The target was thiamine diphosphokinase from Actinomycetota.

Target sequence: MRPDCRVLIVASASPEQLIGIETRPDVVIAADSGLHALLAAGWIPDRLIGDLDSADPSAVQIAAEGGAVVDRYPVGKNETDLELALAAAVDAGATEIRVVVRSDGRLDHQLANLFALAKPDWSTAEVRANVGDHVVWVVRGERRLEVEIGQHLALLPIGGPARLTTCGVAFPLANEVLSAFDGRGIANEATESVVSLGVSDGVVLVVSSPAQADDPNDTTDSVASAAQPGS

Starting nanobody, numbered sequentially along the chain: DVQLVESGGGLVQPGGSLRLSCAASGFTVRSYSMGWFRQAPGKEREFIGTIFARRDLAWYAVSEKGRFTISRDNSKNTLYLQMNSLRPEDTAVYYCARQKDGYIPFGSAYWGQGTLVTVSS

Predicted complex (target, then binder):
């Protein structure tokens, strides 16, 4: 049994995305400009990884003076900075990896991030990511997902079909094959605060959406813009 | 009990300077990363800068380069924001914040109630 090692990877992100970190990480890795969100949140990472082309030189200096190990890679390498950070997490013995990255509205970047998360190279760790407002779990075996009751969940096989069993959702699967080519897994919903999955073959991305109040008439504007500090 | 009390706000003319204070109680200011934020009317809260736990290192938002300086006085358990070359767009309520449990995000931080800075002629 391996000792737990929780690694947090922060790539291009805003400081607000770090709010949901409820468990203290054992190791913090900044991937390139993810350093800025960490510094704005009051944290100096353990490692800074990437070609550092989009990292502010003053931020890099502060990280180094604060004790971060700086791993600079050549521009034009094949791996993305996120892939390098994921590899470093595995090399550090990660049992859990959490990635924070923003959704910048570019579909190609979002797809590339999802593909990077799902690479078999980090299958020795439980991988989860915050991609903008969405949570993505990479599920290869048995996993328990902490969710909110009523939260929408999409089950998306990647790399091929997947055989899975689910519990705690409105439309459970019992040792059933889910094809990568149809949308059967998309419209599920958590009925419990913990959703259990067992993937016996293949890899499944589980994508949760935030509350989907996309009704603009439902906004309460006065509570609003006054993001007053809590008392 | 953790408390943060900002003071030193007021009316100042463009080009002027002002030093804000954040008196802390219930913890030692050197032991936690602390930050300054501001919120102008009708706008979202804006990050100004962070000073890191146990270090004399600070990092600032790009928009504030060279004008603002964060410091601590550990003997007075107080965080400061020195603001120079003030402009009307610096008018805002200014807040200090401390990380809640020494974790990364200020989102679960302790906040003060704020001090108003008005820059106008």
């Amino acid at each position: 049994m391996r000792p737990d090692c929780r690694v947090l990877i922060v790539a291009s992100a805003s400081p607000e995305q770090l709010i949901g970190i409820e468990t203290r990480p054992d190791v913090v890795i900044a991937a390139d400009s993810g350093l800025h969100a960490l510094l704005a949140a009051g944290w100096i990472p353990d490692r800074l990884i990437g070609d550092l082309d989009s990292a502010d030189p003053s931020a890099v200096q502060i990280a180094a003076e604060g004790g971060a190990v700086v791993d600079r890679y050549p521009v034009g390498k094949n791996e993305t900075d996120l892939e390098l950070a994921l590899a470093a997490a595995v090399d550090a013995g990660a049992t859990e990896i959490r990635v924070v990255v923003r959704s910048d509205g570019r579909l190609d970047h979002q797809l590339a991030n999802l593909f990077a998360l799902a690479k078999p190279d980090w299958s020795t760790a439980e991988v989860r990511a915050n991609v903008g407002d969405h949570v993505v779990w990479v599920v290869r075996g048995e996993r328990r997902l902490e969710v909110e009751i009523g939260q929408h969940l999409a089950l998306l096989p990647i790399g091929g079909p997947a055989r899975l069993t689910t519990c705690g959702v409105a439309f459970p699967l019992a040792n059933e094959v889910l094809s990568a080519f149809d949308g059967r897994g998309i419209a599920n919903e958590a009925t419990e605060s913990v959703v259990s999955l067992g993937v016996s073959d293949g890899v499944v991305l589980v994508v949760s959406s935030p509350a989907q109040a996309d009704d603009p008439n439902d906004t309460t504007d006065s509570v609003a813009s006054a993001a007053q500090p809590g008392s | 009990d953790v408390q943060l009390v900002e003071s030193g706000g007021g009316l100042v003319q463009p080009g002027g300077s002002l030093r804000l204070s954040c008196a802390a109680s219930g913890f030692t200011v050197r032991s936690y990363s602390m930050g300054w934020f501001r919120q102008a009317p009708g706008k979202e809260r804006e990050f100004i800068g962070t000073i890191f736990a146990r270090r004399d290192l600070a990092w600032y938002a790009v928009s504030e380069k060279g004008r603002f300086t964060i410091s601590r006085d550990n003997s007075k358990n107080t965080l400061y924001l020195q603001m120079n070359s003030l402009r009307p767009e610096d008018t805002a309520v200014y807040y200090c914040a401390r990380q809640k449990d020494g974790y990364i995000p200020f989102g679960s931080a302790y906040w003060g109630q704020g001090t108003l800075v008005t820059v106008s002629s």

All structures and outcomes described here were predicted by a model, and none was measured in an experiment.

## Mutant 1: F52W/I104W

For F52W/I104W, the predicted verdict was a greatly impaired binder, so the starting design remained the reference. Binder F52, in CDR2, had rested against target L39, G42, I44 and I62, and binder I104, in CDR3, against target L18. The mutant could not be placed reliably on the target. Tryptophan may have been too bulky at either site, but the two effects could not be separated.

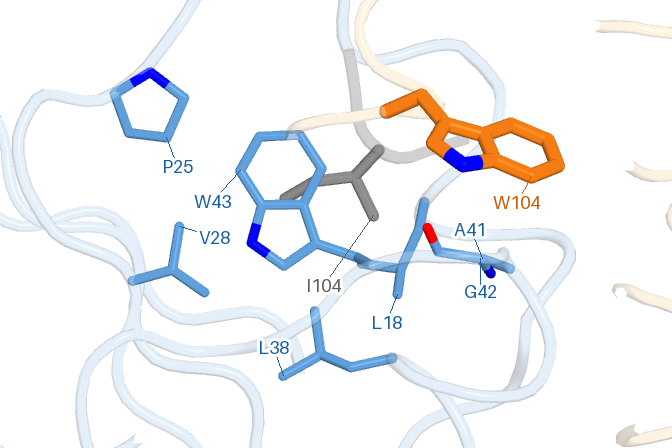
I104W, with the old side chain gray, the new one orange, and target residues including L18, L38 and W43 blue. In every panel, a dashed line is a polar contact in that particular model; the text follows the consensus of the predictions, so the two can differ.

## Mutant 2: G102D

After G102D, the binder was predicted to bind more tightly. The CDR3 glycine had only grazed target W43, whereas the aspartate formed a salt bridge with target R24. The binder also shifted, and its W59 gained a hydrogen bond to target S58. Pairing a carboxylate with the positive arginine plausibly explained the gain, perhaps helped by the new pose. This mutant became the reference.

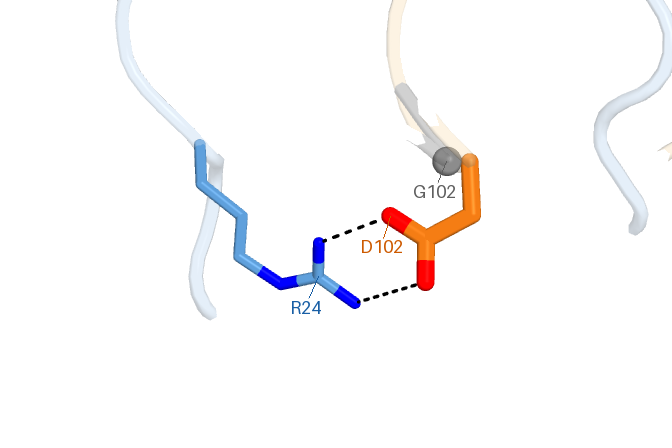
G102D beside target R24.

## Mutant 3: P105G/S108Y

The complex with the binder bearing P105G/S108Y was modelled as tighter than the reference complex. Glycine gave up the proline's packing against target L18, A41 and W43. Binder S108 had scarcely reached target I19, but tyrosine lay against target A41 and hydrogen-bonded to the backbone of A40. As the pose moved, binder F106 gained contact with target L18, P25 and L38. The longer side chain, a more flexible loop, or both could have helped, and both mutations were carried forward.

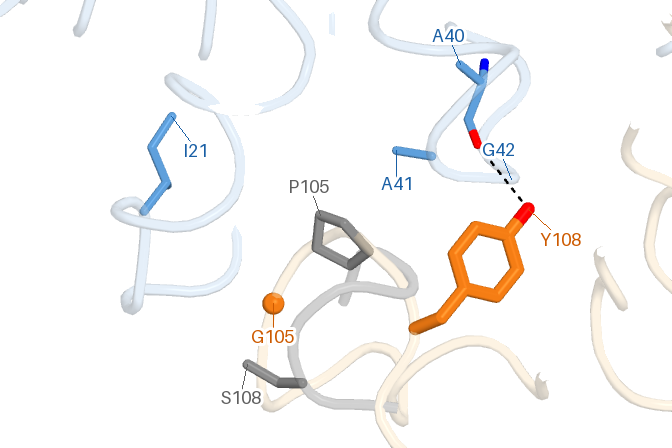
P105G/S108Y near target I21, A40, A41 and G42, with the old binder laid onto the new pose.

## Mutant 4: T50N/G107I

The computed verdict on T50N/G107I was an impaired binder, and the reference stood. Both positions had made only faint contact. Now binder N50 hydrogen-bonded to the backbone of target L39 and A40, and binder I107 leaned on target I19. However, the pose changed: binder Q99 and Y108 lost their hydrogen bonds to the target backbone, and binder F106 left target P25. The local gains apparently did not repay the disturbance elsewhere.

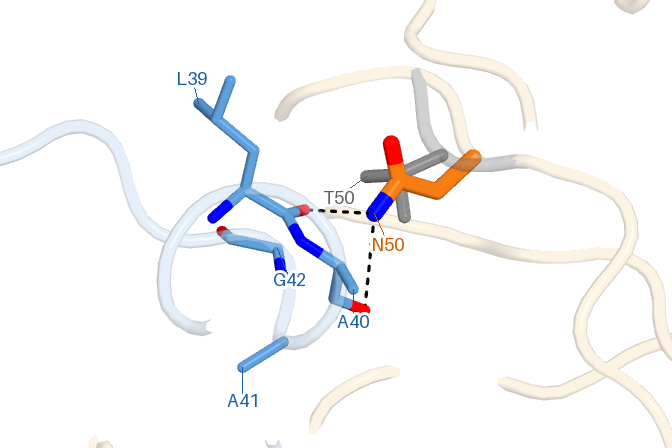
T50N beside target L39, A40, A41 and G42.

## Mutant 5: T50M/A58M

After T50M/A58M, the binder was expected to bind far more loosely, and neither mutation was kept. Binder M50 only skimmed the target, as threonine had, and M58 lost the alanine's faint contact with target I62. The binder moved, separating its S33 from target G42 and breaking the hydrogen bond from its R55 to the backbone of target G66. The longer side chains may have unseated CDR1 and CDR2 while adding no useful packing.

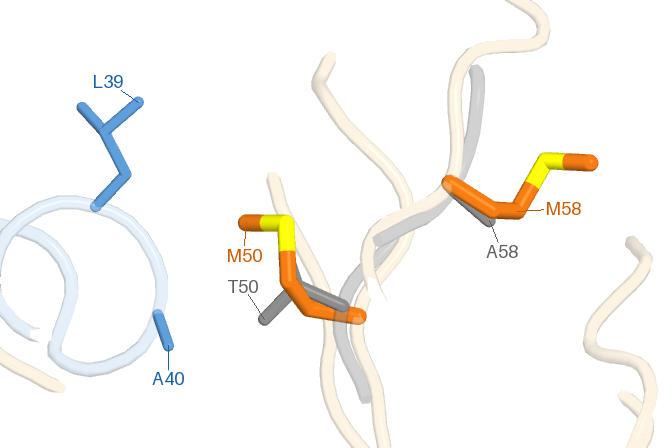
T50M/A58M near target L39 and A40, with the old binder laid onto the new pose.

## Mutant 6: A58R/Q99S/F106V

With A58R/Q99S/F106V, the predicted complex was much looser than with the reference, which was retained. Binder F106 had occupied a hydrophobic patch of target L8, L18, I21, P25, L38 and W43, which valine hardly reached. Serine lost the hydrogen bond from binder Q99 to the backbone of target G42, while binder R58, like alanine, merely brushed target I62. Binder I104 picked up target L8 and W43, evidently too little compensation. No single mutation could be blamed.

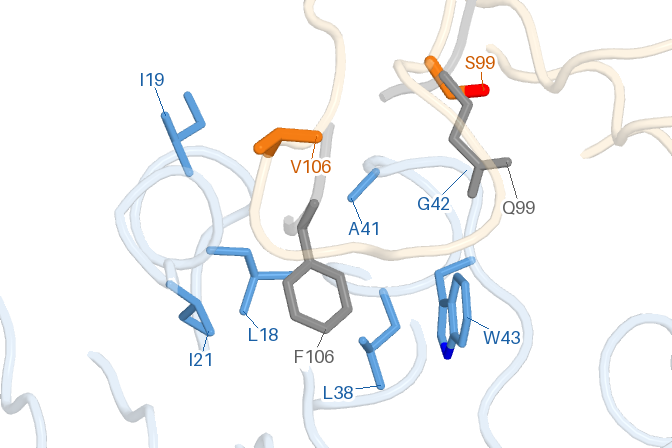
Q99S/F106V among target residues including L18, I21, G42 and W43.

## Mutant 7: S33R/K100R/Y108R

S33R/K100R/Y108R was judged a severely impaired binder in the prediction and was dropped. Binder S33 had sat against target G42 and hydrogen-bonded to its backbone, binder Y108 had engaged target A40 and A41, and binder K100 had made little contact. No trustworthy pose emerged. Long, charged arginines at positions 33 and 108 may have fitted poorly against these small, uncharged target residues.

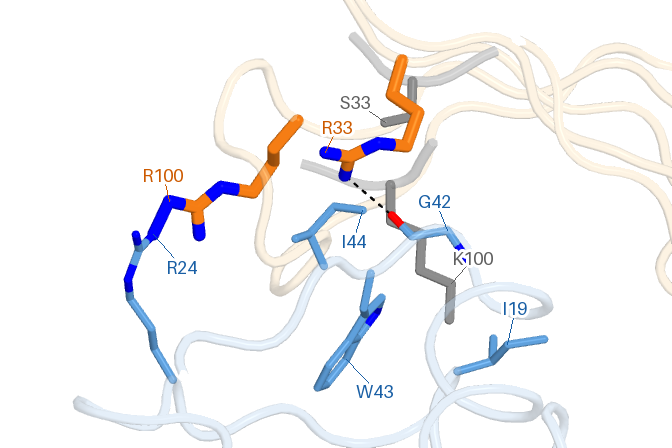
S33R/K100R with target I19, R24, G42, W43 and I44.

## Mutant 8: D102P/G105P/F106P

After D102P/G105P/F106P, the binder was predicted to bind about as before, leaving the reference unchanged. Binder P102 gave up the aspartate's close contact with target R24 and W43, binder P106 largely vacated the hydrophobic patch, and binder Q99 lost its hydrogen bond. In exchange, binder P105 settled against target P25 and W43, and binder I104 against target I21, E22 and T23. CDR3 seemed to have traded one set of contacts for another of similar worth.

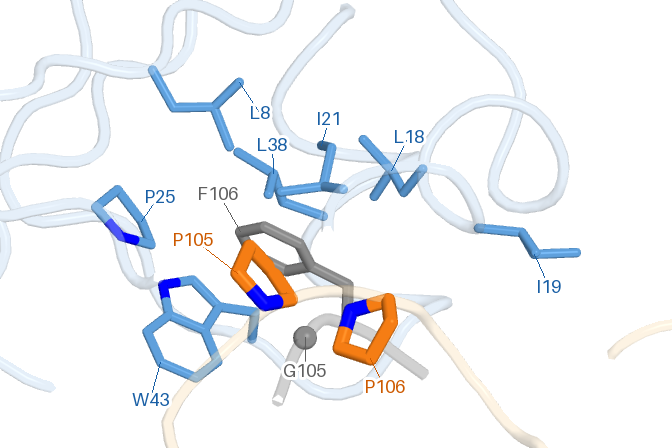
G105P/F106P among target residues including L18, I21, P25 and W43.

## Mutant 9: W59D/Y108L

The complex formed with W59D/Y108L was computed to be far looser than with the reference, and the mutant was set aside. Binder W59 had spread across target H36, L39, A40, A59 and I62, a mostly nonpolar surface ill suited to a small, charged aspartate. At binder position 108, leucine lacked the tyrosine's ring and hydrogen-bonding hydroxyl. Either loss could have mattered, and the pose was too uncertain to reveal new contacts.

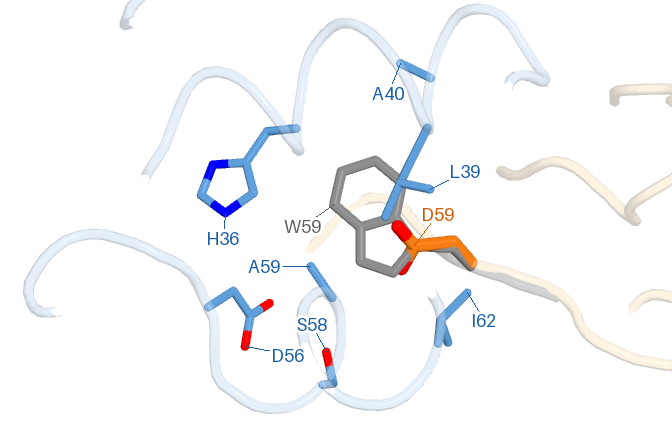
W59D laid onto the earlier design's pose, near target residues including H36, L39, D56 and I62.

## Mutant 10: S33F/G105K

For S33F/G105K, the modelled verdict was a greatly impaired binder, and the reference held. Phenylalanine removed the hydroxyl of binder S33 beside target G42, while lysine put a charge where binder G105 had lightly touched target I21 and W43. Again there was no dependable pose. Both large replacements of S33 had fared badly, suggesting limited room, although neither was tested alone.

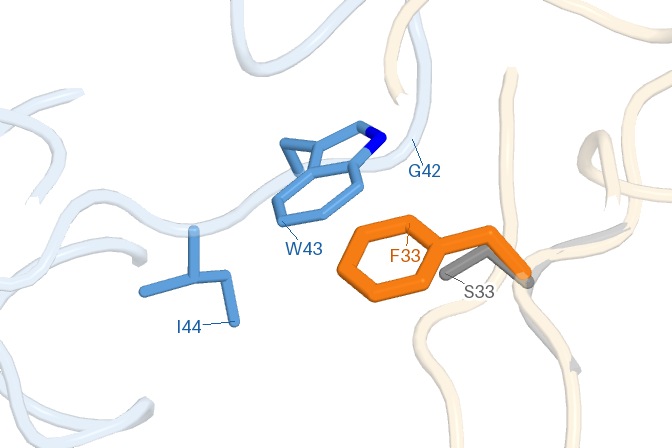
S33F laid onto the earlier design's pose, beside target G42, W43 and I44.

## Mutant 11: K100N

After K100N, predicted binding stayed about the same, and the mutation was not adopted. The lysine had only glanced off target I19, and asparagine made no lasting contact. Neither the length nor the charge of this peripheral side chain appeared to matter much.

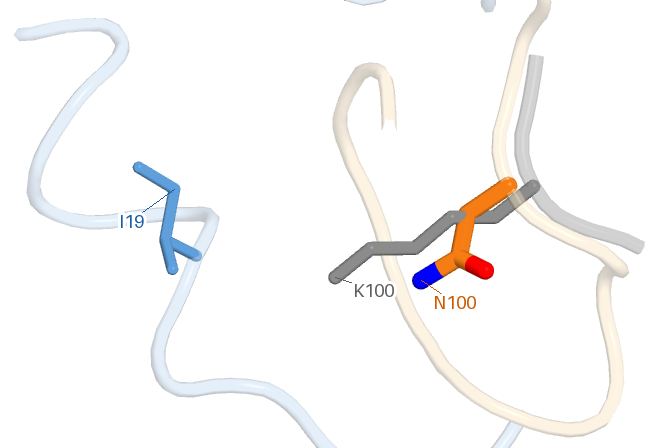
K100N near target I19.

## Mutant 12: R54N/G105P/F106G

The binder bearing R54N/G105P/F106G formed a tighter predicted complex than the reference did, and replaced it. Binder position 54 made no stable target contact before or after. Glycine surrendered the broad packing of binder F106, and binder Q99 lost its hydrogen bond. In the shifted pose, however, the restored P105 met target P25 and W43, and binder I104 lay along target I21, E22 and T23.

Mutant 8 had shown a similar arrangement, so F106 seemed dispensable when P105 and I104 took over. Retaining D102, using glycine at 106 or an indirect effect of R54N might have explained the better result here.

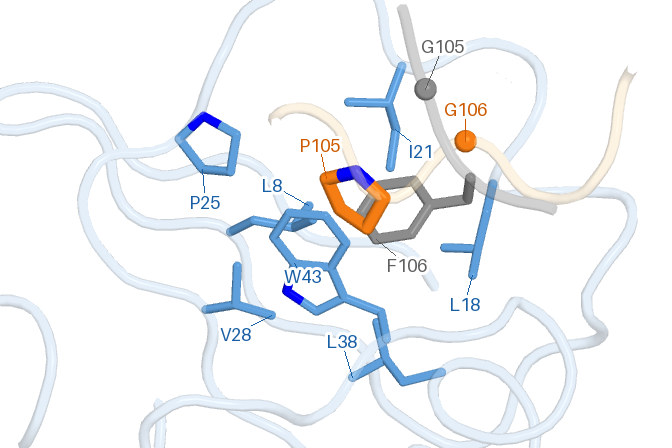
G105P/F106G among target residues including I21, P25, L38 and W43.

## Mutant 13: L57W

The predicted verdict on L57W was an impaired binder, so leucine stayed. It had contacted target I62 and E65, whereas tryptophan covered target I44, E65 and G66. Binder R55 lost both its packing against target I44 and its hydrogen bond to the backbone of G66. The large ring probably displaced this neighbour, at a cost not offset by new hydrogen bonds from binder T50 and W59 to target A40 and D56, respectively.

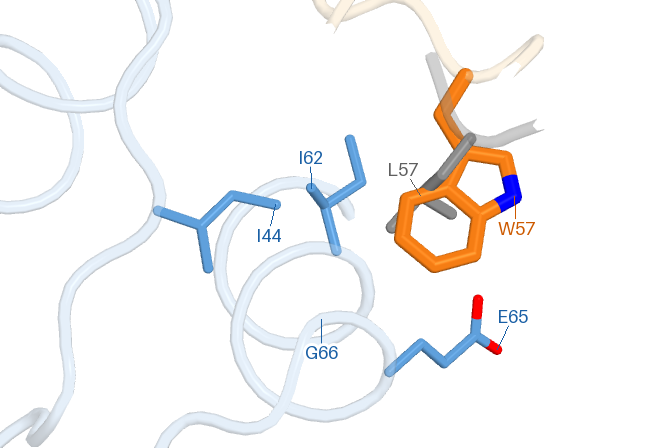
L57W with target I44, I62, E65 and G66.

## Mutant 14: F52I/P105M/G107F

After F52I/P105M/G107F, the binder was expected to bind more loosely, and the reference was kept. Methionine exchanged the proline's contact with target P25 for L8, I21, V28 and L38, still touching W43. Binder F107 reached target P15, E16, I19 and A41, where glycine had offered little. Yet binder I52 lost the phenylalanine's hold on target L39 and I62, and binder R55 slipped off target I44. These CDR2 losses, or the loss of proline's rigidity, may have outweighed the added packing.

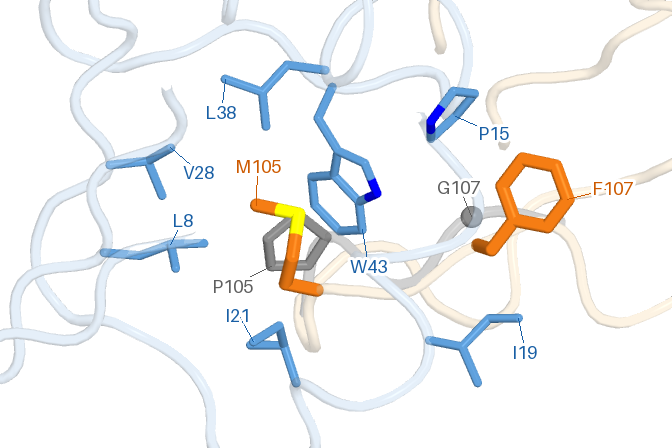
P105M/G107F among target residues including L8, P15, I19, V28 and W43.

## What the predictions favored

The best design was mutant 12, predicted to bind far better than the start and differing from it by R54N/G102D/F106G/S108Y.

Final sequence: DVQLVESGGGLVQPGGSLRLSCAASGFTVRSYSMGWFRQAPGKEREFIGTIFANRDLAWYAVSEKGRFTISRDNSKNTLYLQMNSLRPEDTAVYYCARQKDDYIPGGYAYWGQGTLVTVSS

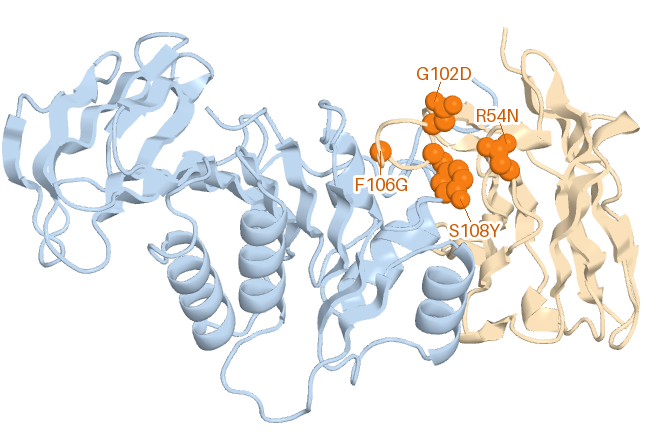
The final complex, with the target pale blue, the binder pale orange and side chains that differ from the start as orange spheres.

The predictions favored aromatic side chains at binder positions 52, 59 and 108, covering the largely nonpolar surface around target L39, A40, A41 and I62. Beside them, a small polar residue at binder position 33 and arginine at 55 supplied hydrogen bonds to the backbone of target G42 and G66, with leucine preferred to tryptophan at binder position 57.

In CDR3, they favored aspartate over glycine at 102, near target R24, and a compact I104, P105 and G106 segment whose isoleucine and proline covered target I21 through P25 and W43. Binder position 100 tolerated asparagine.

Designs with bulky residues at binder position 33, larger ones at 50, 58 or 107, or replacements for F52, W59 or Y108 were disfavored, although all of that evidence came from combined mutations. Added contacts were a poor bargain in these models when they came at the expense of those made by binder S33, F52 or R55.